The target was the DUF3240 domain-containing protein from Helicobacter.

Target sequence: MCVFEIYADIRLKDAIVDMLLERRLNDFFYFVCDKYASRTLLQTSREQVSGRKEYGVFRLFVDYDSADELSRAIYEEYEREGVRCYMLEGVKEVP

Starting antibody Fv, with heavy and light chains each numbered sequentially: VH: QVQLQQWGAGLLKPSETLSLTCAVYGGSFDFLIWSWIRQPPGKGLEWIGEINQEGDTNYNPSLKSRVTMSVDTSKNQFSLKVSSVTAADTAVYFCARVFGRRYGMDVWGKGTTVTVSS VL: QSVLTQPPSASGTPGQRVSISCSGSSSNIGGNFVWWYQQLPGTAPKLLIFMDDLQPSGVPDRFSGSKSGTSASLAISGLRSEDEADYYCAAGDSSLNRAVFGTGTKVTVL

Backbone model:
Amino acid sequence: MCVFEIYADIRLKDAIVDMLLERRLNDFFYFVCDKYASRTLLQTSREQVSGRKEYGVFRLFVDYDSADELSRAIYEEYEREGVRCYMLEGVKEVP
Amino acid sequence: QVQLQQWGAGLLKPSETLSLTCAVYGGSFDFLIWSWIRQPPGKGLEWIGEINQEGDTNYNPSLKSRVTMSVDTSKNQFSLKVSSVTAADTAVYFCARVFGRRYGMDVWGKGTTVTVSS
Amino acid sequence: QSVLTQPPSASGTPGQRVSISCSGSSSNIGGNFVWWYQQLPGTAPKLLIFMDDLQPSGVPDRFSGSKSGTSASLAISGLRSEDEADYYCAAGDSSLNRAVFGTGTKVTVL
């Protein structure tokens, strides 16, 4: 069991939701957050003043093969959009 | 809860240009495909075309010479123009969101009735 | 322009099962997902089935979709009077590079 996380600009939410649903991955969490300053992400006047960009995180609990396949799909489609994926292996749901 | 709201003039004379706009609420706009579909009275659905956030278009070949679509990403809006209208362009016009890249429409606007008077 | 063929009408009595066929080709149904829409009189189409056999939230499970080869089918079990509507199939068409719609089926509840 893996925790797989996709970090993306909030503008990409529904496109990534569609990608997940197409893969029949319909059980995931989404939460909104602020990503604080990276030198390449602060493009609007509002972002430059606040030092933050509005982001969302998809969190999935999937097997390693699903996580590996999804990471390749995200890279192929969204690498240029600054989307980042992270995986933590050895996760167990507890009673 | 993505919602599509559409507007535009519903009564036209022959040779005028039909112009409709669709605004997207409650969802994201970028990296999605947006479509216009029409339905003549008592008839089936006819796909008009689609557009993405970069302005890339794909049009129904039977209409391509008269159709122009555009997008305004700052307002989350996309628009349809049909030039040189005739009575054959009388229909209900729908905007819709395309699901992924699979050509299906999962969210529809309520429709705009367009009548081309004789 | 409709590229997918449906029967023009279908009917049943309340409680019956009604099936609507949708015939296409290898360039559309045979290689792409099928979508089904319900259109009540005077309203916009509503998604009933996406990706061949999946139901969106809020669609009763008495609506089901299936696909075999170049044909698809929508089944309505436990037919009700509110199911009286027009039903359209749709699919992508790889040779036309666009969505194609079925000819539509008017379902009447007797």

All structures and effects on binding were predicted by computation rather than measured.

## Variant 1: heavy F99N

The substitution F99N, in heavy CDR3, was predicted to be deleterious relative to the starting design. The phenylalanine had rested against D18, L21 and E22 on a target helix, and with asparagine the complex could not be modelled reliably. A small polar amide probably could not replace the ring's cover over target L21 and the neighboring side-chain carbons.

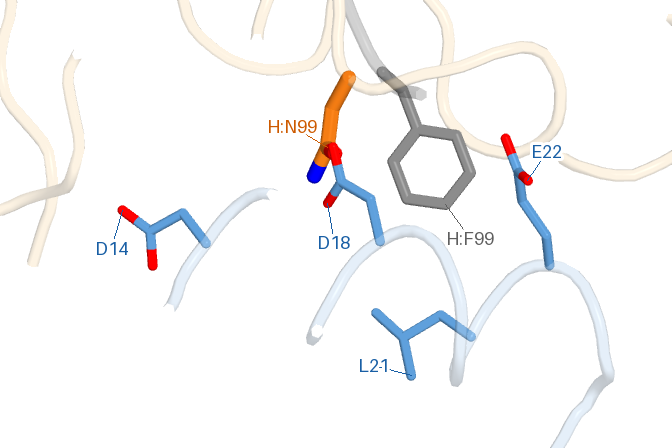
Heavy F99N overlaid on the earlier pose, with the old side chain in gray, the new one in orange and target D14, D18, L21 and E22 in blue. Here and below, any dashes link polar atoms that lie close in one sampled model; the text goes by what most predictions agree on, which may be fewer bonds.

## Variant 2: heavy F31R and light M51E

Together, F31R in heavy CDR1 and M51E in light CDR2 were predicted to be deleterious. Heavy F31 had lain against target L12, Y78 and E81, and light M51 against target E22, but the variant had no dependable binding pose. Arginine may have suited the partly hydrophobic patch poorly, and glutamate may have been repelled by target E22. Neither effect was isolated.

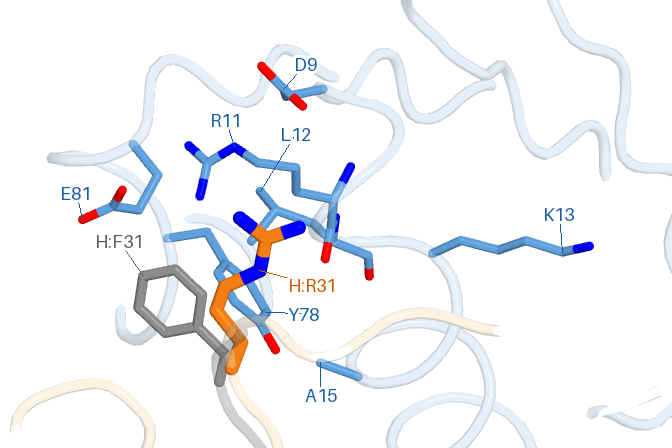
Heavy F31R superimposed on the earlier pose, near target R11, L12, Y78 and E81.

## Variant 3: heavy G100L

A deleterious effect was predicted for G100L in heavy CDR3. The glycine backbone had formed a hydrogen bond to target D18, whereas the leucine variant could not be placed with confidence. The loop may need glycine's small size or conformational freedom to bring its backbone this close to the helix.

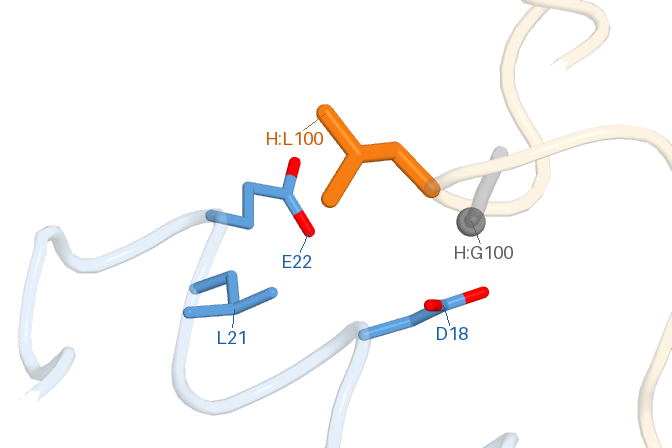
Heavy G100L with target D18, L21 and E22.

## Variant 4: heavy L32S

L32S, in heavy CDR1, was predicted to be deleterious. Leucine had sat against target D14 and A15, and with serine the binding geometry became uncertain. Alanine leaves a low, nonpolar spot on a helix, which a short polar serine was probably unable to cover.

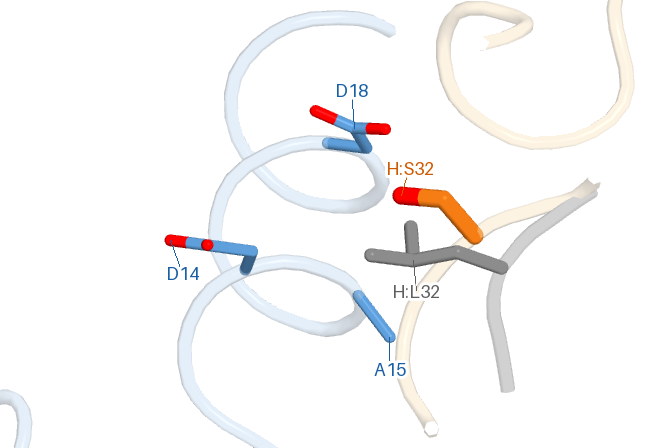
Heavy L32S overlaid on the earlier pose, beside target D14, A15 and D18.

## Variant 5: heavy F99W

For heavy F99W the predicted effect was deleterious, so the starting sequence remained the best design so far. No reliable pose showed whether tryptophan could keep the contacts with target D18, L21 and E22. Since both a smaller polar residue and a larger aromatic one had fared worse, the site seemed to depend on shape as well as hydrophobicity.

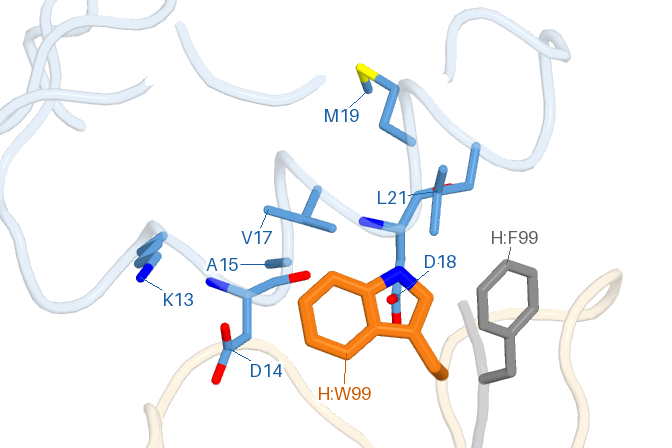
Heavy F99W laid over the earlier pose, with target residues including D14, D18 and L21.

## Variant 6: heavy S28W and light M51L

Combining S28W in heavy CDR1 with light M51L was predicted to be strongly beneficial. Heavy S28 had contacted target R11 and D14 and hydrogen-bonded to their backbones. Tryptophan lay across target I10, R11 and D14 and bonded to the I10 backbone instead, while its own backbone kept a hydrogen bond to D14. Light L51 retained methionine's contact with target E22 and added a backbone hydrogen bond to target R24.

Elsewhere, the salt bridge from heavy R97 moved from target D14 to D18, heavy F31 exchanged target Y78 for R11, and light F33 came against target E22. The broad indole plausibly buried more surface, and leucine may have seated its loop better, but their contributions could not be separated. Both substitutions were carried forward.

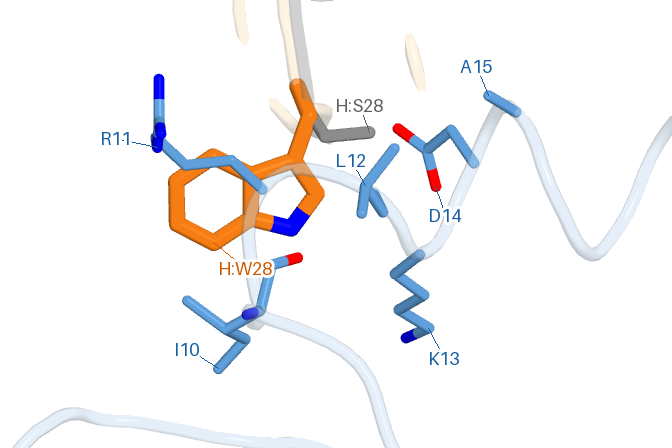
Heavy S28W beside the target stretch from I10 to A15.

## Variant 7: light L54D

Against the new best design so far, L54D in light CDR2 was predicted to be deleterious. Leucine had pressed against target R24, while aspartate only grazed target R24 and N26 and formed no salt bridge. A new contact between heavy R101 and target Y78 evidently did not compensate. Close contact with the target's loop arginine seemed more useful here than an opposite charge.

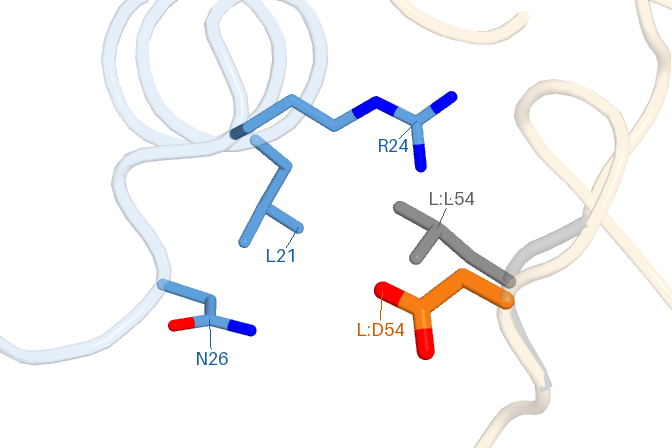
Light L54D with target L21, R24 and N26.

## Variant 8: heavy F99V

Heavy F99V was predicted to be strongly deleterious. In the best design so far, the ring covered target D18 and L21, and with valine no trustworthy complex emerged. Although hydrophobic, valine is short and branches close to the backbone, so it probably could not span the same surface.

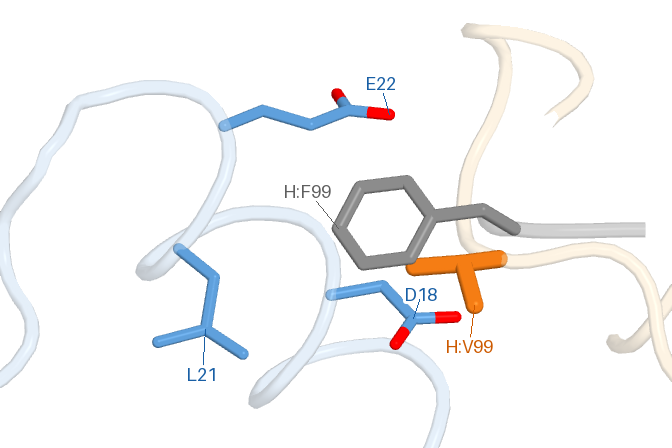
Heavy F99V near target D18, L21 and E22.

## Variant 9: heavy F31D

A strongly deleterious effect was predicted for heavy F31D. Phenylalanine had nestled against target R11, L12 and E81, and its replacement left the pose unresolved. Aspartate would remove nonpolar cover from target L12 and bring a negative charge near E81, costs that likely outweighed any attraction to R11.

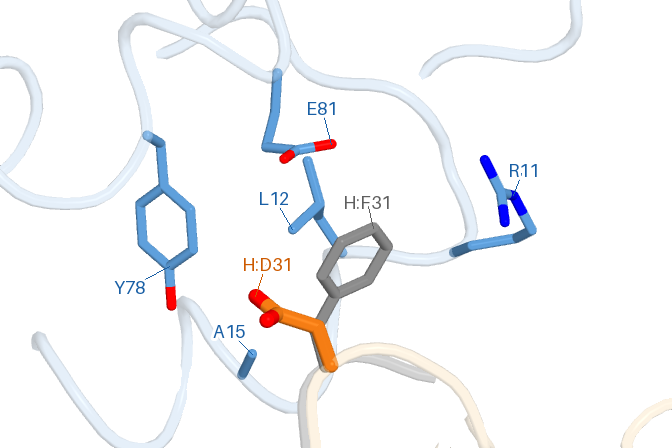
Heavy F31D superimposed on the earlier pose, with target R11, L12, A15, Y78 and E81.

## Variant 10: heavy D106S

D106S, in heavy CDR3, was predicted to be beneficial. The aspartate had been close to the like charge of target D18. Serine made no persistent contact with the target, while heavy W28 gained one with target K13. Relief of repulsion was the likely explanation, suggesting that a substitution can help without making a contact of its own. This variant became the best design so far.

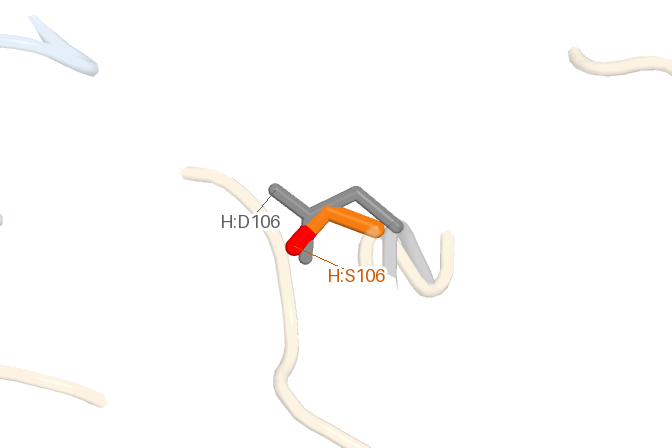
Heavy D106S, with no target residue near enough to be drawn.

## Variant 11: light L54T

The prediction for light L54T was neutral. Threonine replaced leucine's packing against target R24 with a hydrogen bond to the same residue, and heavy W28 lost its contact with target K13. The gains and losses appeared roughly to cancel, and leucine was retained.

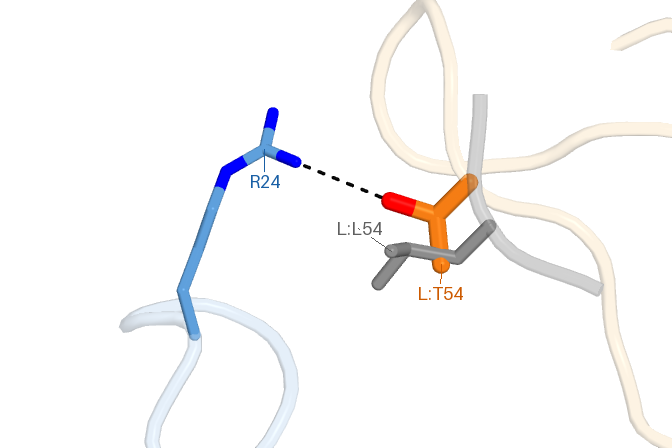
Light L54T beside target R24.

## Variant 12: heavy R97G and light D53R

The pairing of R97G in heavy CDR3 with D53R in light CDR2 was predicted to be strongly deleterious. Heavy R97 had formed a salt bridge with target D18, and light D53 with target R24. The variant could not be positioned reliably. Glycine removed the partner for target D18 and may have loosened the loop, while the new arginine would face a like charge at target R24. Either substitution, or both, could have been responsible.

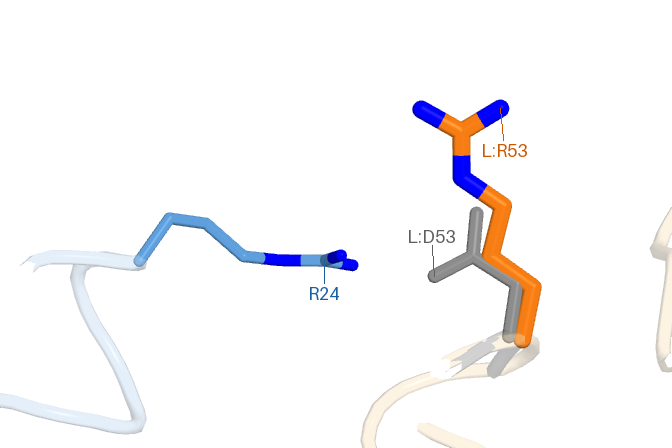
Light D53R overlaid on the earlier pose, with target R24.

## Variant 13: heavy Y103R

In heavy CDR3, Y103R was predicted to be beneficial. Tyrosine had only brushed target E22, and arginine held no consistent contact with the target, so direct contacts did not explain the gain. Longer-range attraction to the acidic surface around target D18 and E22 was one possibility. The substitution was kept in the best design so far.

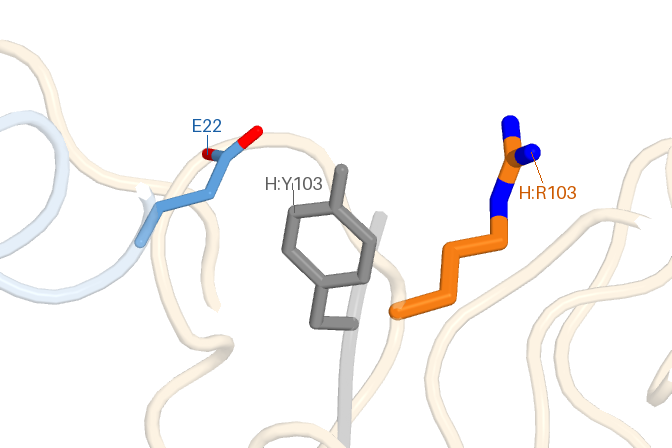
Heavy Y103R with target E22.

## Variant 14: heavy G27S and heavy L32F

Made together in heavy CDR1, G27S and L32F were predicted to be strongly deleterious. Heavy G27 had made only glancing contact with target D14, while heavy L32 had fitted against target D14 and A15. No convincing pose was obtained for the variant. Phenylalanine may have crowded the helix, or losing glycine may have strained the loop next to heavy W28, but neither was tested alone.

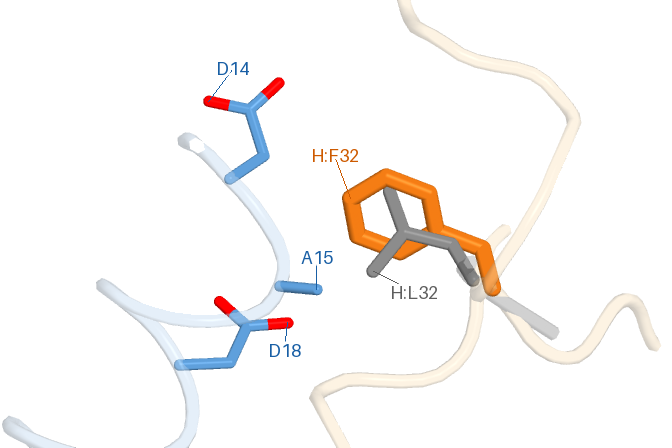
Heavy L32F near target D14, A15 and D18.

## Variant 15: heavy L32R

Heavy L32R had a strongly deleterious predicted effect. In place of leucine's fit against target D14 and A15, arginine made a hydrogen bond to the D14 backbone and a salt bridge with D18. However, the pose shifted, heavy W28 no longer rested on target D14, and heavy R97 lost its bridge to target D18. The new arginine apparently competed for an acid that was already paired, and disturbed the surrounding packing.

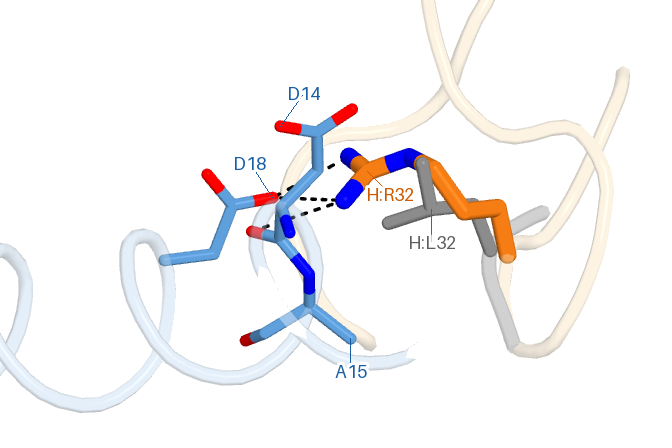
Heavy L32R with target D14, A15 and D18.

## Final design

The best design overall was variant 13, which carried heavy S28W, Y103R and D106S with light M51L. It was predicted to bind far better than the starting design, and its interface was modelled with confidence.

Final sequence: VH: QVQLQQWGAGLLKPSETLSLTCAVYGGWFDFLIWSWIRQPPGKGLEWIGEINQEGDTNYNPSLKSRVTMSVDTSKNQFSLKVSSVTAADTAVYFCARVFGRRRGMSVWGKGTTVTVSS VL: QSVLTQPPSASGTPGQRVSISCSGSSSNIGGNFVWWYQQLPGTAPKLLIFLDDLQPSGVPDRFSGSKSGTSASLAISGLRSEDEADYYCAAGDSSLNRAVFGTGTKVTVL

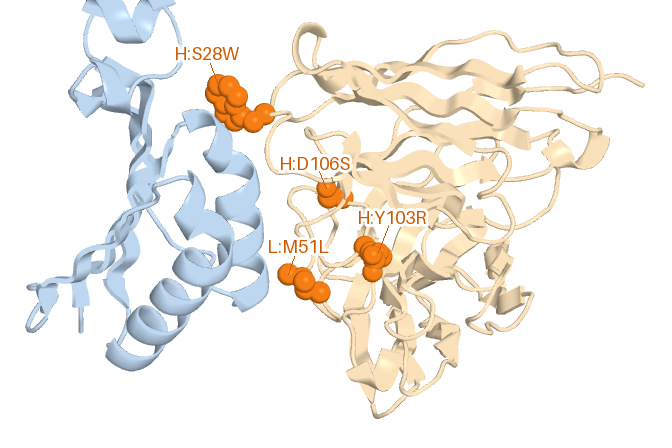
The whole final complex, with the target in pale blue, the binder in pale orange and side chains that differ from the start as orange spheres.

## What the predictions favored

Along the target's helical surface, the predictions favored well-fitted hydrophobic side chains. These were heavy F31 against target R11, L12 and E81, heavy L32 against target D14 and A15, and heavy F99 against target D18 and L21. Heavy W28, lying over target I10, R11 and D14, was favored jointly with light L51 beside target E22 and R24. Glycine was preferred to leucine at heavy 100, where the backbone bonded to target D18.

Complementary charges surrounded this packing. Heavy R97 paired with target D18 and light D53 with target R24, although these were only substituted together. Heavy D30, R101 and R102 formed modelled salt bridges with target R11, E77 and E22, respectively, and were never varied. Near the acidic patch, the predictions preferred serine to aspartate at heavy 106 and arginine to tyrosine at heavy 103. Light 54 accepted either leucine or threonine against target R24.

The predictions argued against shrinking or enlarging heavy F99, placing aspartate at heavy 31 or light 54, replacing heavy L32 with serine or arginine, and gaining a salt bridge at the expense of existing packing and charge pairs.